# A nanobody against a peptidoglycan binding-like domain

A tyrosine stands in a loop of this target, offering a partner both an aromatic ring to lean on and a hydroxyl for hydrogen bonding. Around it lie hydrophobic residues from neighbouring helices and the final stretch of the chain. The target is a peptidoglycan binding-like domain-containing protein, possibly just one domain of it, and the binder is a nanobody of 123 residues.

Target sequence: MHKFSTVKSGSYGTDVIVLQTVLSLLHYTGKDGKPLTIDGGCGTNTVYAINSFQTSMRAYGYECGTNGVNDGCFGESCWKVLGVVM

Starting nanobody: QVQLVESGGGLVQAGGSLRLSCAASGATKKPLSITWFRQAPGKEREFVAAVTWIRDITTYLPSVKGRFTISRDNAKNTVYLQMSSLKPEDTAVYYCGGSHSFLSRRESDIDYWGQGTQVTVSS

Structure prediction before any mutation:
Amino acid sequence: MHKFSTVKSGSYGTDVIVLQTVLSLLHYTGKDGKPLTIDGGCGTNTVYAINSFQTSMRAYGYECGTNGVNDGCFGESCWKVLGVVM
Amino acid sequence: QVQLVESGGGLVQAGGSLRLSCAASGATKKPLSITWFRQAPGKEREFVAAVTWIRDITTYLPSVKGRFTISRDNAKNTVYLQMSSLKPEDTAVYYCGGSHSFLSRRESDIDYWGQGTQVTVSS
């Protein structure tokens, strides 16, 4: 049982709000280059930001994603890197 | 394994300035954040300032905001804490810590610690 759920395309709720807020603080953007709308819905812009984050983590030697590739899914390994997992 | 070495501490009069350095070496996995803590005698370790290696995000303890500036030099693998307008209450041992998480504000979130450097501010 995880404190945070996996956020992926179509996810909705409080965990998405938390993710959008933290990704915005880290200056990850949607596809339009603008800050994410913090609306609790994981759409195209939030998935773009997730993939951007995953790319950044691989460059620094941190795995976040399935089998080391961008999958647009923000799961437990990604939450751990953010430091919000208790 | 990351090794962190602090330097730049010393004795300074109130109103003065010091720059602390935290040099990192020997890393197989670079820390995502470097955080300065301080500990005055008889007190718990207190968060002072943090910076991330990715995106250069800085955060500060409210009582030092505007007086302290944290920065990094990626070429030298060094993080600096520029302390200005120093007050006697800033007297403490200052520690740098490295973390494998971005949001590492608690002592328990730190994966690597330096040995500390003494800062003493006289009135």

All structures and binding changes here come from computer prediction, not from measurement. Residues are numbered sequentially along each chain, without an antibody numbering scheme. Each candidate is made from the best design so far and compared with it.

## The three binding loops

According to the prediction, L32T in CDR1 makes the binder worse at holding the target. The binder's Leu32 rests against the target's Tyr62, the loop tyrosine, whereas the threonine candidate has no reliable predicted placement. Threonine is shorter and more polar, so it probably covers the ring less well.

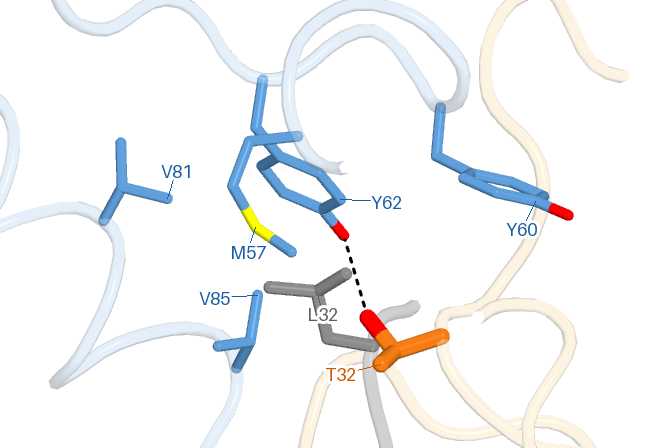
L32T near the target's Met57, Tyr60 and Tyr62, with the old side chain gray, the new one orange and target residues blue. The close-ups each come from a single predicted structure, whose polar contacts are dashed; the text follows the consensus of the predictions, so the two can differ.

R55T, applied to CDR2, yields a looser predicted binder. The binder's Arg55 lies against the target's Tyr28, and with threonine the complex becomes uncertain. A short, branched side chain may give up that contact while still taking up room near the backbone.

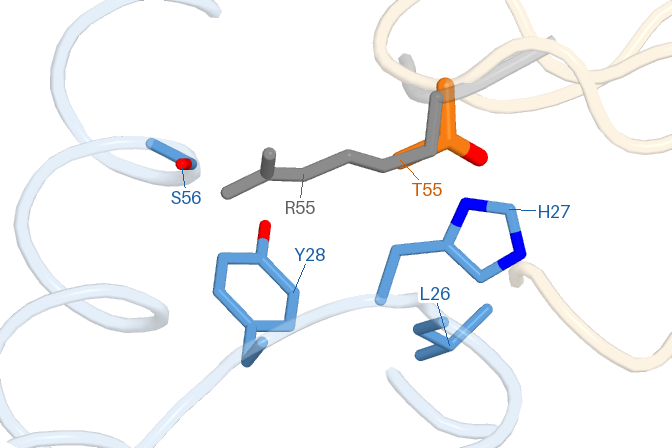
R55T beside the target's Leu26, His27 and Tyr28.

For the R55G candidate, predicted binding improves. The arginine's contact with target Tyr28 gives way to a hydrogen bond from the Gly55 backbone to target His27. Elsewhere, the binder's Leu32 gains the target's Tyr60, and its Ile57 trades target His27 for Leu25. Having no side chain, glycine plausibly lets the loop bend and settle closer. R55G is carried forward.

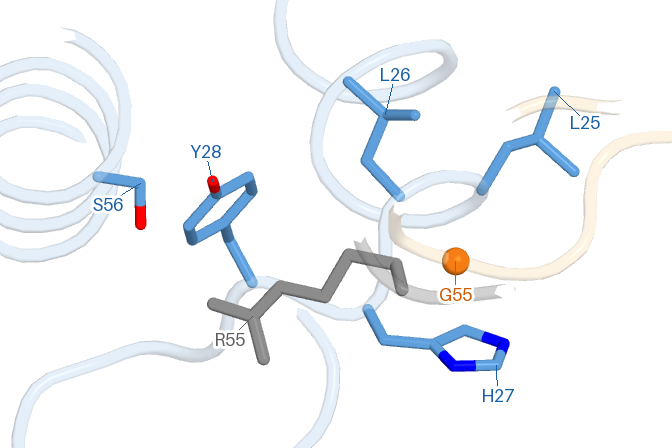
R55G with the target's Leu25, His27 and Tyr28.

S101T in CDR3 is predicted to leave the binder no better or worse at holding the target. Serine touches the target's Val81, and threonine keeps that contact while also reaching Gly83. The extra methyl group appears to fit without adding much, so Ser101 stays.

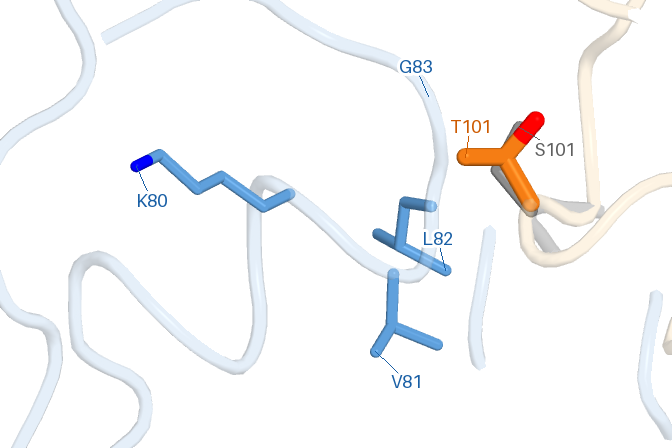
S101T next to the target's Val81 and Gly83.

G55L yields a far looser binder in the prediction. Where glycine bonds through its backbone to target His27, leucine leaves no dependable model of the complex. A bulky side chain probably crowds a spot where the loop now runs close to the target.

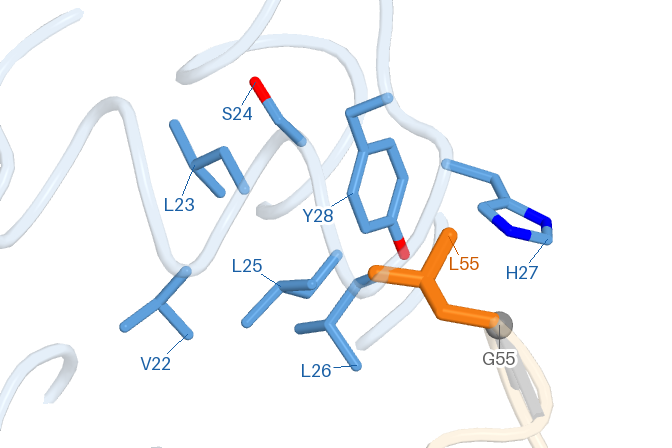
G55L laid onto the earlier design's pose, near the target's Leu25, Leu26 and His27.

With G55S, computed binding deteriorates. The complex is again unresolved, so the bond to target His27 cannot be confirmed. Since even serine falls short, the advantage seems specific to glycine, through either its minimal size or its backbone freedom.

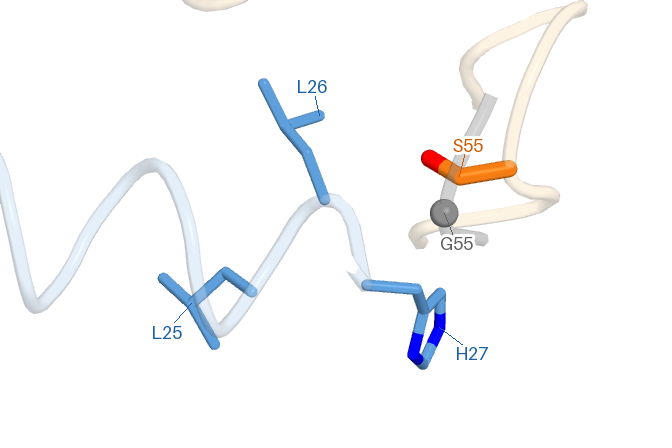
G55S alongside the target's Leu25, Leu26 and His27.

## The hydrophobic patch around target Met57

The prediction has L32H making the binder much worse at holding the target. In the best design so far, Leu32 nestles among the target's Met57, Tyr60, Tyr62 and Val81. The histidine candidate cannot be placed with confidence, perhaps because its polar ring finds few hydrogen-bond partners in these greasy surroundings.

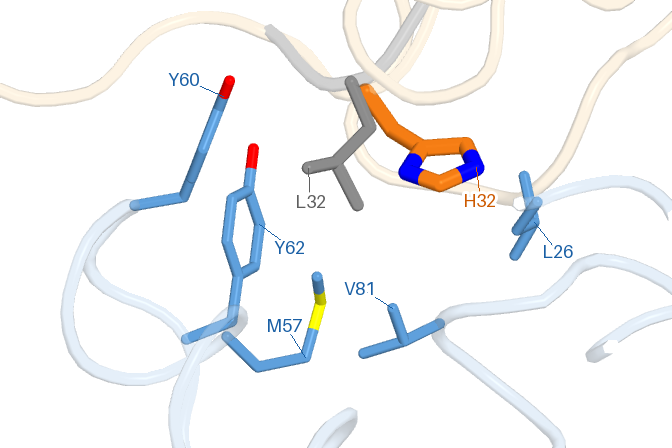
L32H superimposed on the earlier design's pose, among the target's Met57, Tyr60, Tyr62 and Val81.

L32P gives a binder that is expected to be far looser. No trustworthy arrangement replaces the leucine's contacts with the patch. Proline is nonpolar, but its ring folds back onto the backbone, so it likely loses reach and may also distort CDR1.

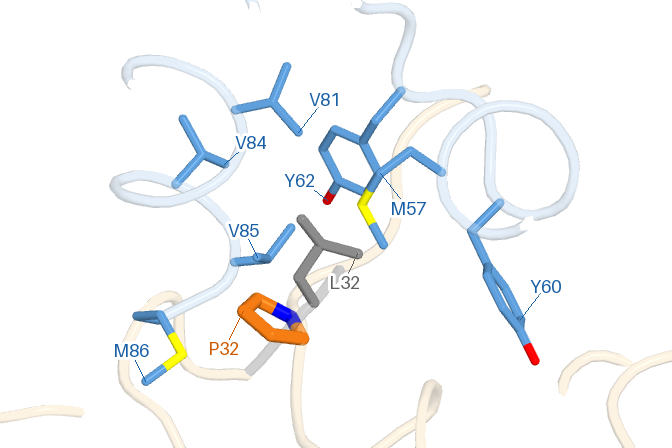
L32P with the target's Met57, Tyr60, Tyr62 and Val81.

For the F102D candidate in CDR3, modelled binding deteriorates sharply. The binder's Phe102 sits against the target's Leu26, Phe53, Met57, Val81 and Leu82, and its backbone pairs with that of Val81. With aspartate, the prediction finds no convincing fit. Burying a charge in place of an aromatic ring would cost both hydration and hydrophobic contact.

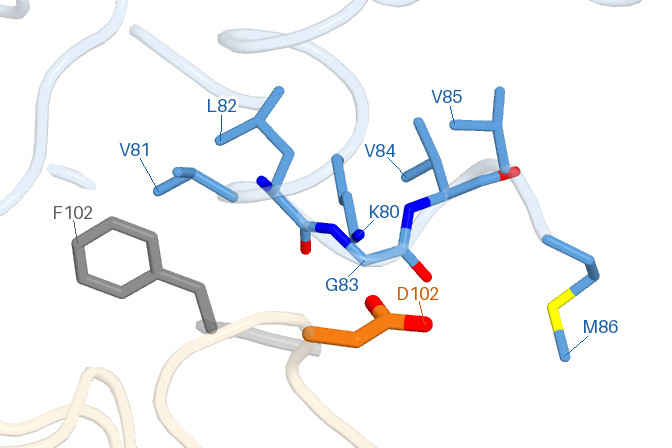
F102D laid onto the earlier design's pose, by the target's Val81, Leu82 and Gly83.

By the prediction, L32S makes the binder much worse at holding the target, and its position on the target becomes unclear. Small, polar serine presumably leaves empty the space that leucine fills between the target's Met57 and its flanking residues.

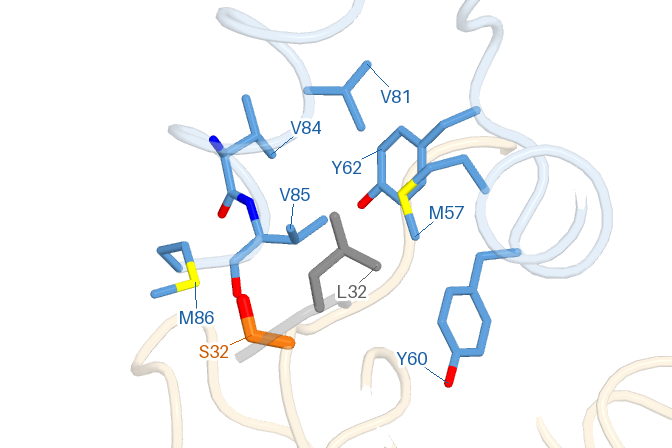
L32S near the target's Met57, Tyr60, Tyr62 and Val81.

L32F yields a far looser predicted binder. Phenylalanine keeps the hydrophobic character of leucine, yet gives no credible docking. Its broad, rigid ring may not fit among the target's Met57, Tyr60 and Tyr62, which suggests that shape counts as well as polarity.

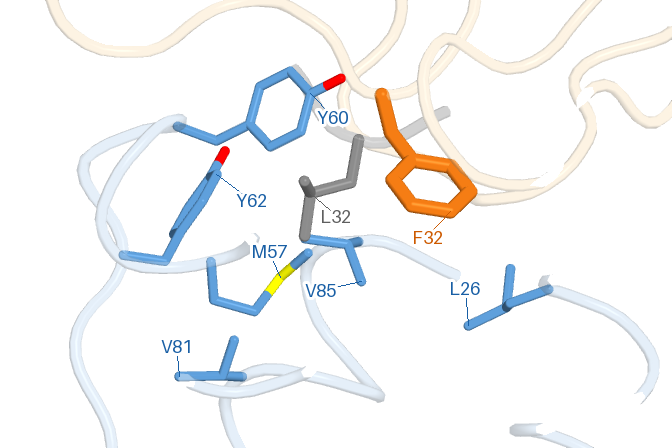
L32F among the target's Leu26, Met57, Tyr60 and Tyr62.

With L32V, binding is predicted to deteriorate. This complex is also too uncertain to yield contacts. Valine is aliphatic like leucine, which may explain the milder loss than with serine or phenylalanine, but it is probably too short to span the patch. Leu32 stays.

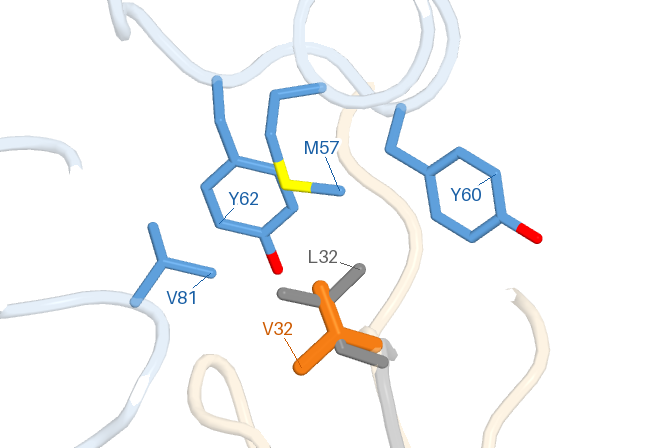
L32V facing the target's Met57, Tyr60, Tyr62 and Val81.

## CDR3 and the target's C-terminal stretch

According to the prediction, L103F makes the binder much better at holding the target. Leucine touches the target's Leu82 and shares a backbone hydrogen bond with it. Phenylalanine keeps the bond while its side chain meets target Val22 and Leu26 instead.

The binder's Phe102 also gains a backbone bond to target Leu82, though it loses its packing with Val81, and binder Ile57 leaves target Leu26. The larger ring plausibly covers more hydrophobic surface and helps seat CDR3. L103F joins R55G in the best design so far.

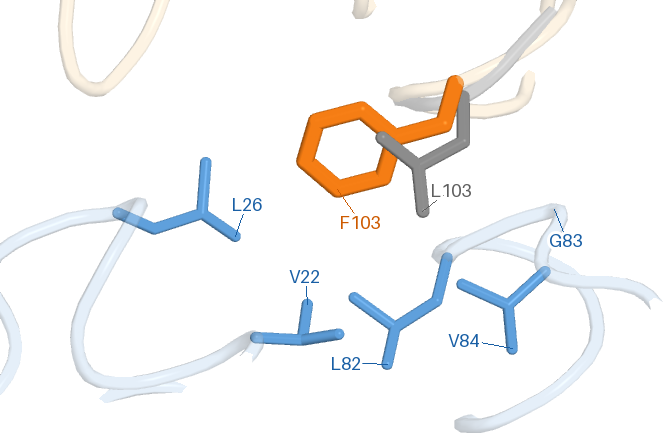
L103F with the target's Val22, Leu26 and Leu82.

H100F produces a looser binder in the model. The binder's His100 both touches the target's Tyr62 and hydrogen-bonds to it, while phenylalanine keeps only the touch. Binder Lys29 also loses target Gly61, and Phe102 loses its backbone bond to target Leu82. Histidine's ring nitrogens seem to supply something that a plain aromatic ring cannot.

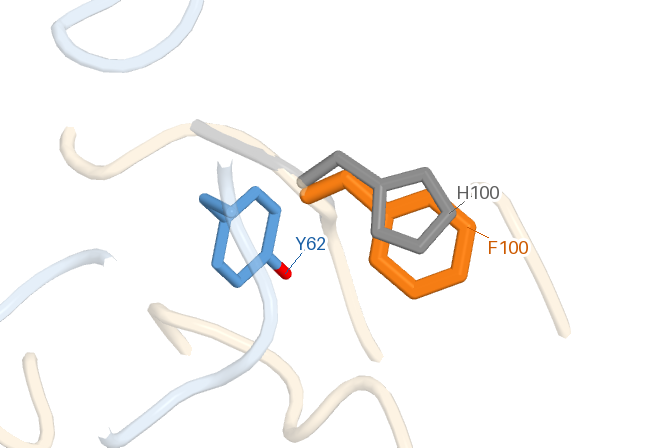
H100F beside the target's Tyr62.

For the F103R candidate, predicted binding deteriorates. Arginine gives up the target's Val22 and Leu26 and the backbone pairing with Leu82, turning instead to Gly83, whose backbone it hydrogen-bonds. Binder Phe102 regains contact with target Val81 but loses its own bond to Leu82. The new polar contact apparently does not repay the lost hydrophobic cover and backbone pairing.

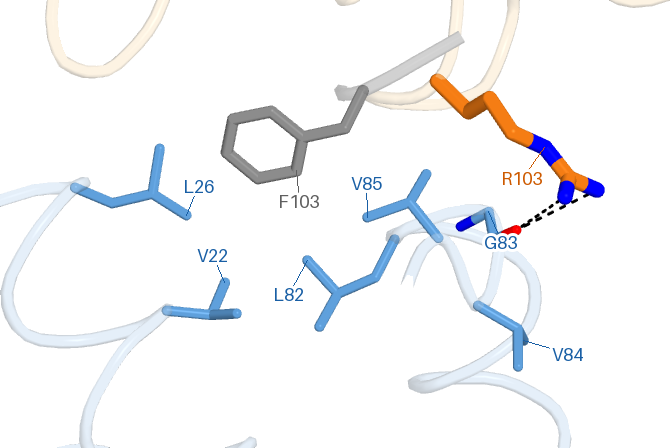
F103R near the target's Val22, Leu26, Leu82 and Gly83.

S104R is predicted to make the binder better at holding the target. Serine has no lasting contact, whereas the longer arginine lies against the target's Gly83. The binder's Ser101 exchanges its packing with target Val81 for a hydrogen bond to that residue's backbone.

There are losses too, as Phe102 gives up its backbone bond to target Leu82 and Phe103 its contact with target Leu26. The added reach may help, although these mixed changes do not fully explain the gain. S104R is kept.

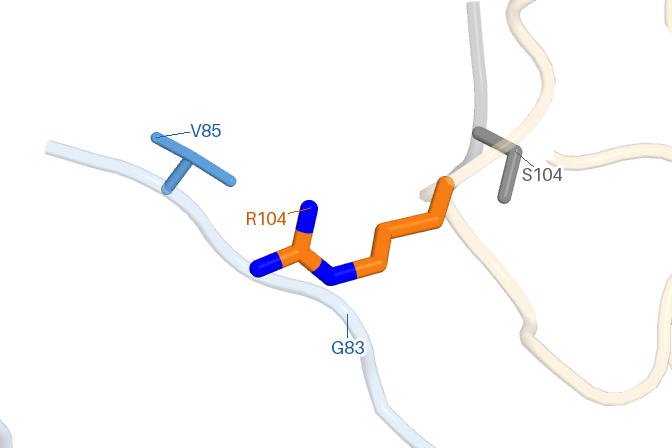
S104R by the target's Gly83 and Val85.

F102H yields a binder computed to be far looser. Phenylalanine's contacts with the target's Leu26, Phe53, Met57 and Leu82, and its backbone bond to Val81, shrink to a faint brush with Leu26, Val85 and Met86. Binder Phe103 regains target Leu26, but Ser101 loses its bond to target Val81. As with aspartate, polarity seems poorly tolerated here, even in an aromatic ring.

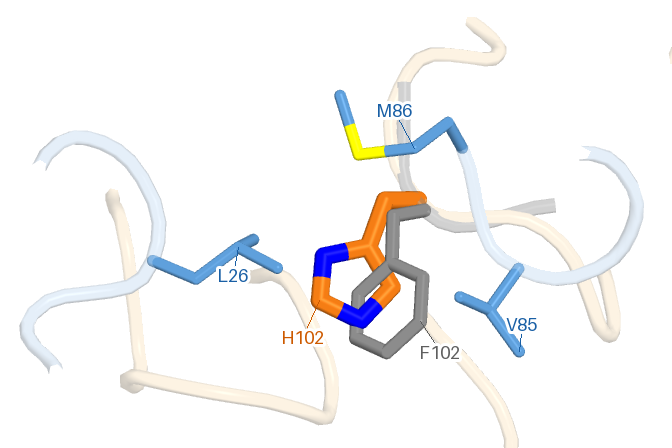
F102H with the old binder laid onto the new pose, near the target's Leu26, Val85 and Met86.

With F103N, predicted binding deteriorates greatly. Asparagine abandons the backbone pairing with target Leu82, and instead touches Gly83 and bonds to its backbone. Binder Arg104 loses target Gly83 and Ser101 its bond to target Val81, while Ile57 regains target Leu26. Both polar replacements at 103 thus turn toward Gly83, suggesting that a hydrophobic side chain keeps CDR3 aligned with the target's backbone.

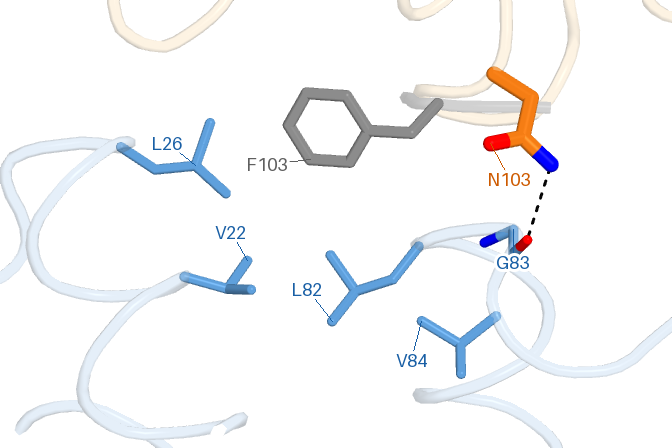
F103N with the target's Val22, Leu26, Leu82 and Gly83.

## The complete interface

The best design overall is R55G+L103F+S104R. It is predicted to bind far better than the starting nanobody, and its interface is modelled with confidence.

Final nanobody: QVQLVESGGGLVQAGGSLRLSCAASGATKKPLSITWFRQAPGKEREFVAAVTWIGDITTYLPSVKGRFTISRDNAKNTVYLQMSSLKPEDTAVYYCGGSHSFFRRRESDIDYWGQGTQVTVSS

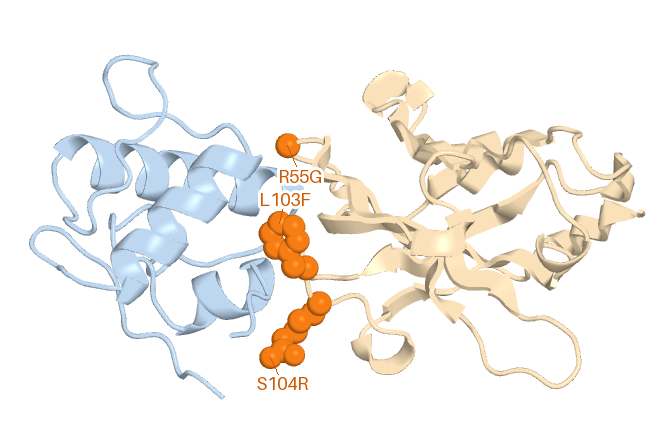
The whole final complex, with the target pale blue, the binder pale orange and the side chains that differ from the start as orange spheres.

The predictions favor a hydrophobic core supplied by two binder residues. Leu32 fits among the target's Met57, Tyr60, Tyr62 and Val81, and Phe102 meets the target's Leu26, Phe53, Met57 and Leu82. Position 32 prefers leucine to every shorter, polar or aromatic replacement tried, and position 102 prefers a nonpolar ring to histidine or aspartate.

Around that core, they favor backbone contact. Glycine at binder position 55 bonds to target His27, and CDR3 pairs with the backbone of target Val81 and Leu82. Phenylalanine does best at 103, although only its backbone bond remains steady in the final model. Histidine at 100 offers target Tyr62 a hydrogen bond, arginine at 104 reaches target Gly83, and 101 accepts serine or threonine. The choices to avoid, by these predictions, are a side chain at 55, a change of size or shape at 32, loss of the hydrogen-bonding group at 100, and polar or charged residues at 102 and 103.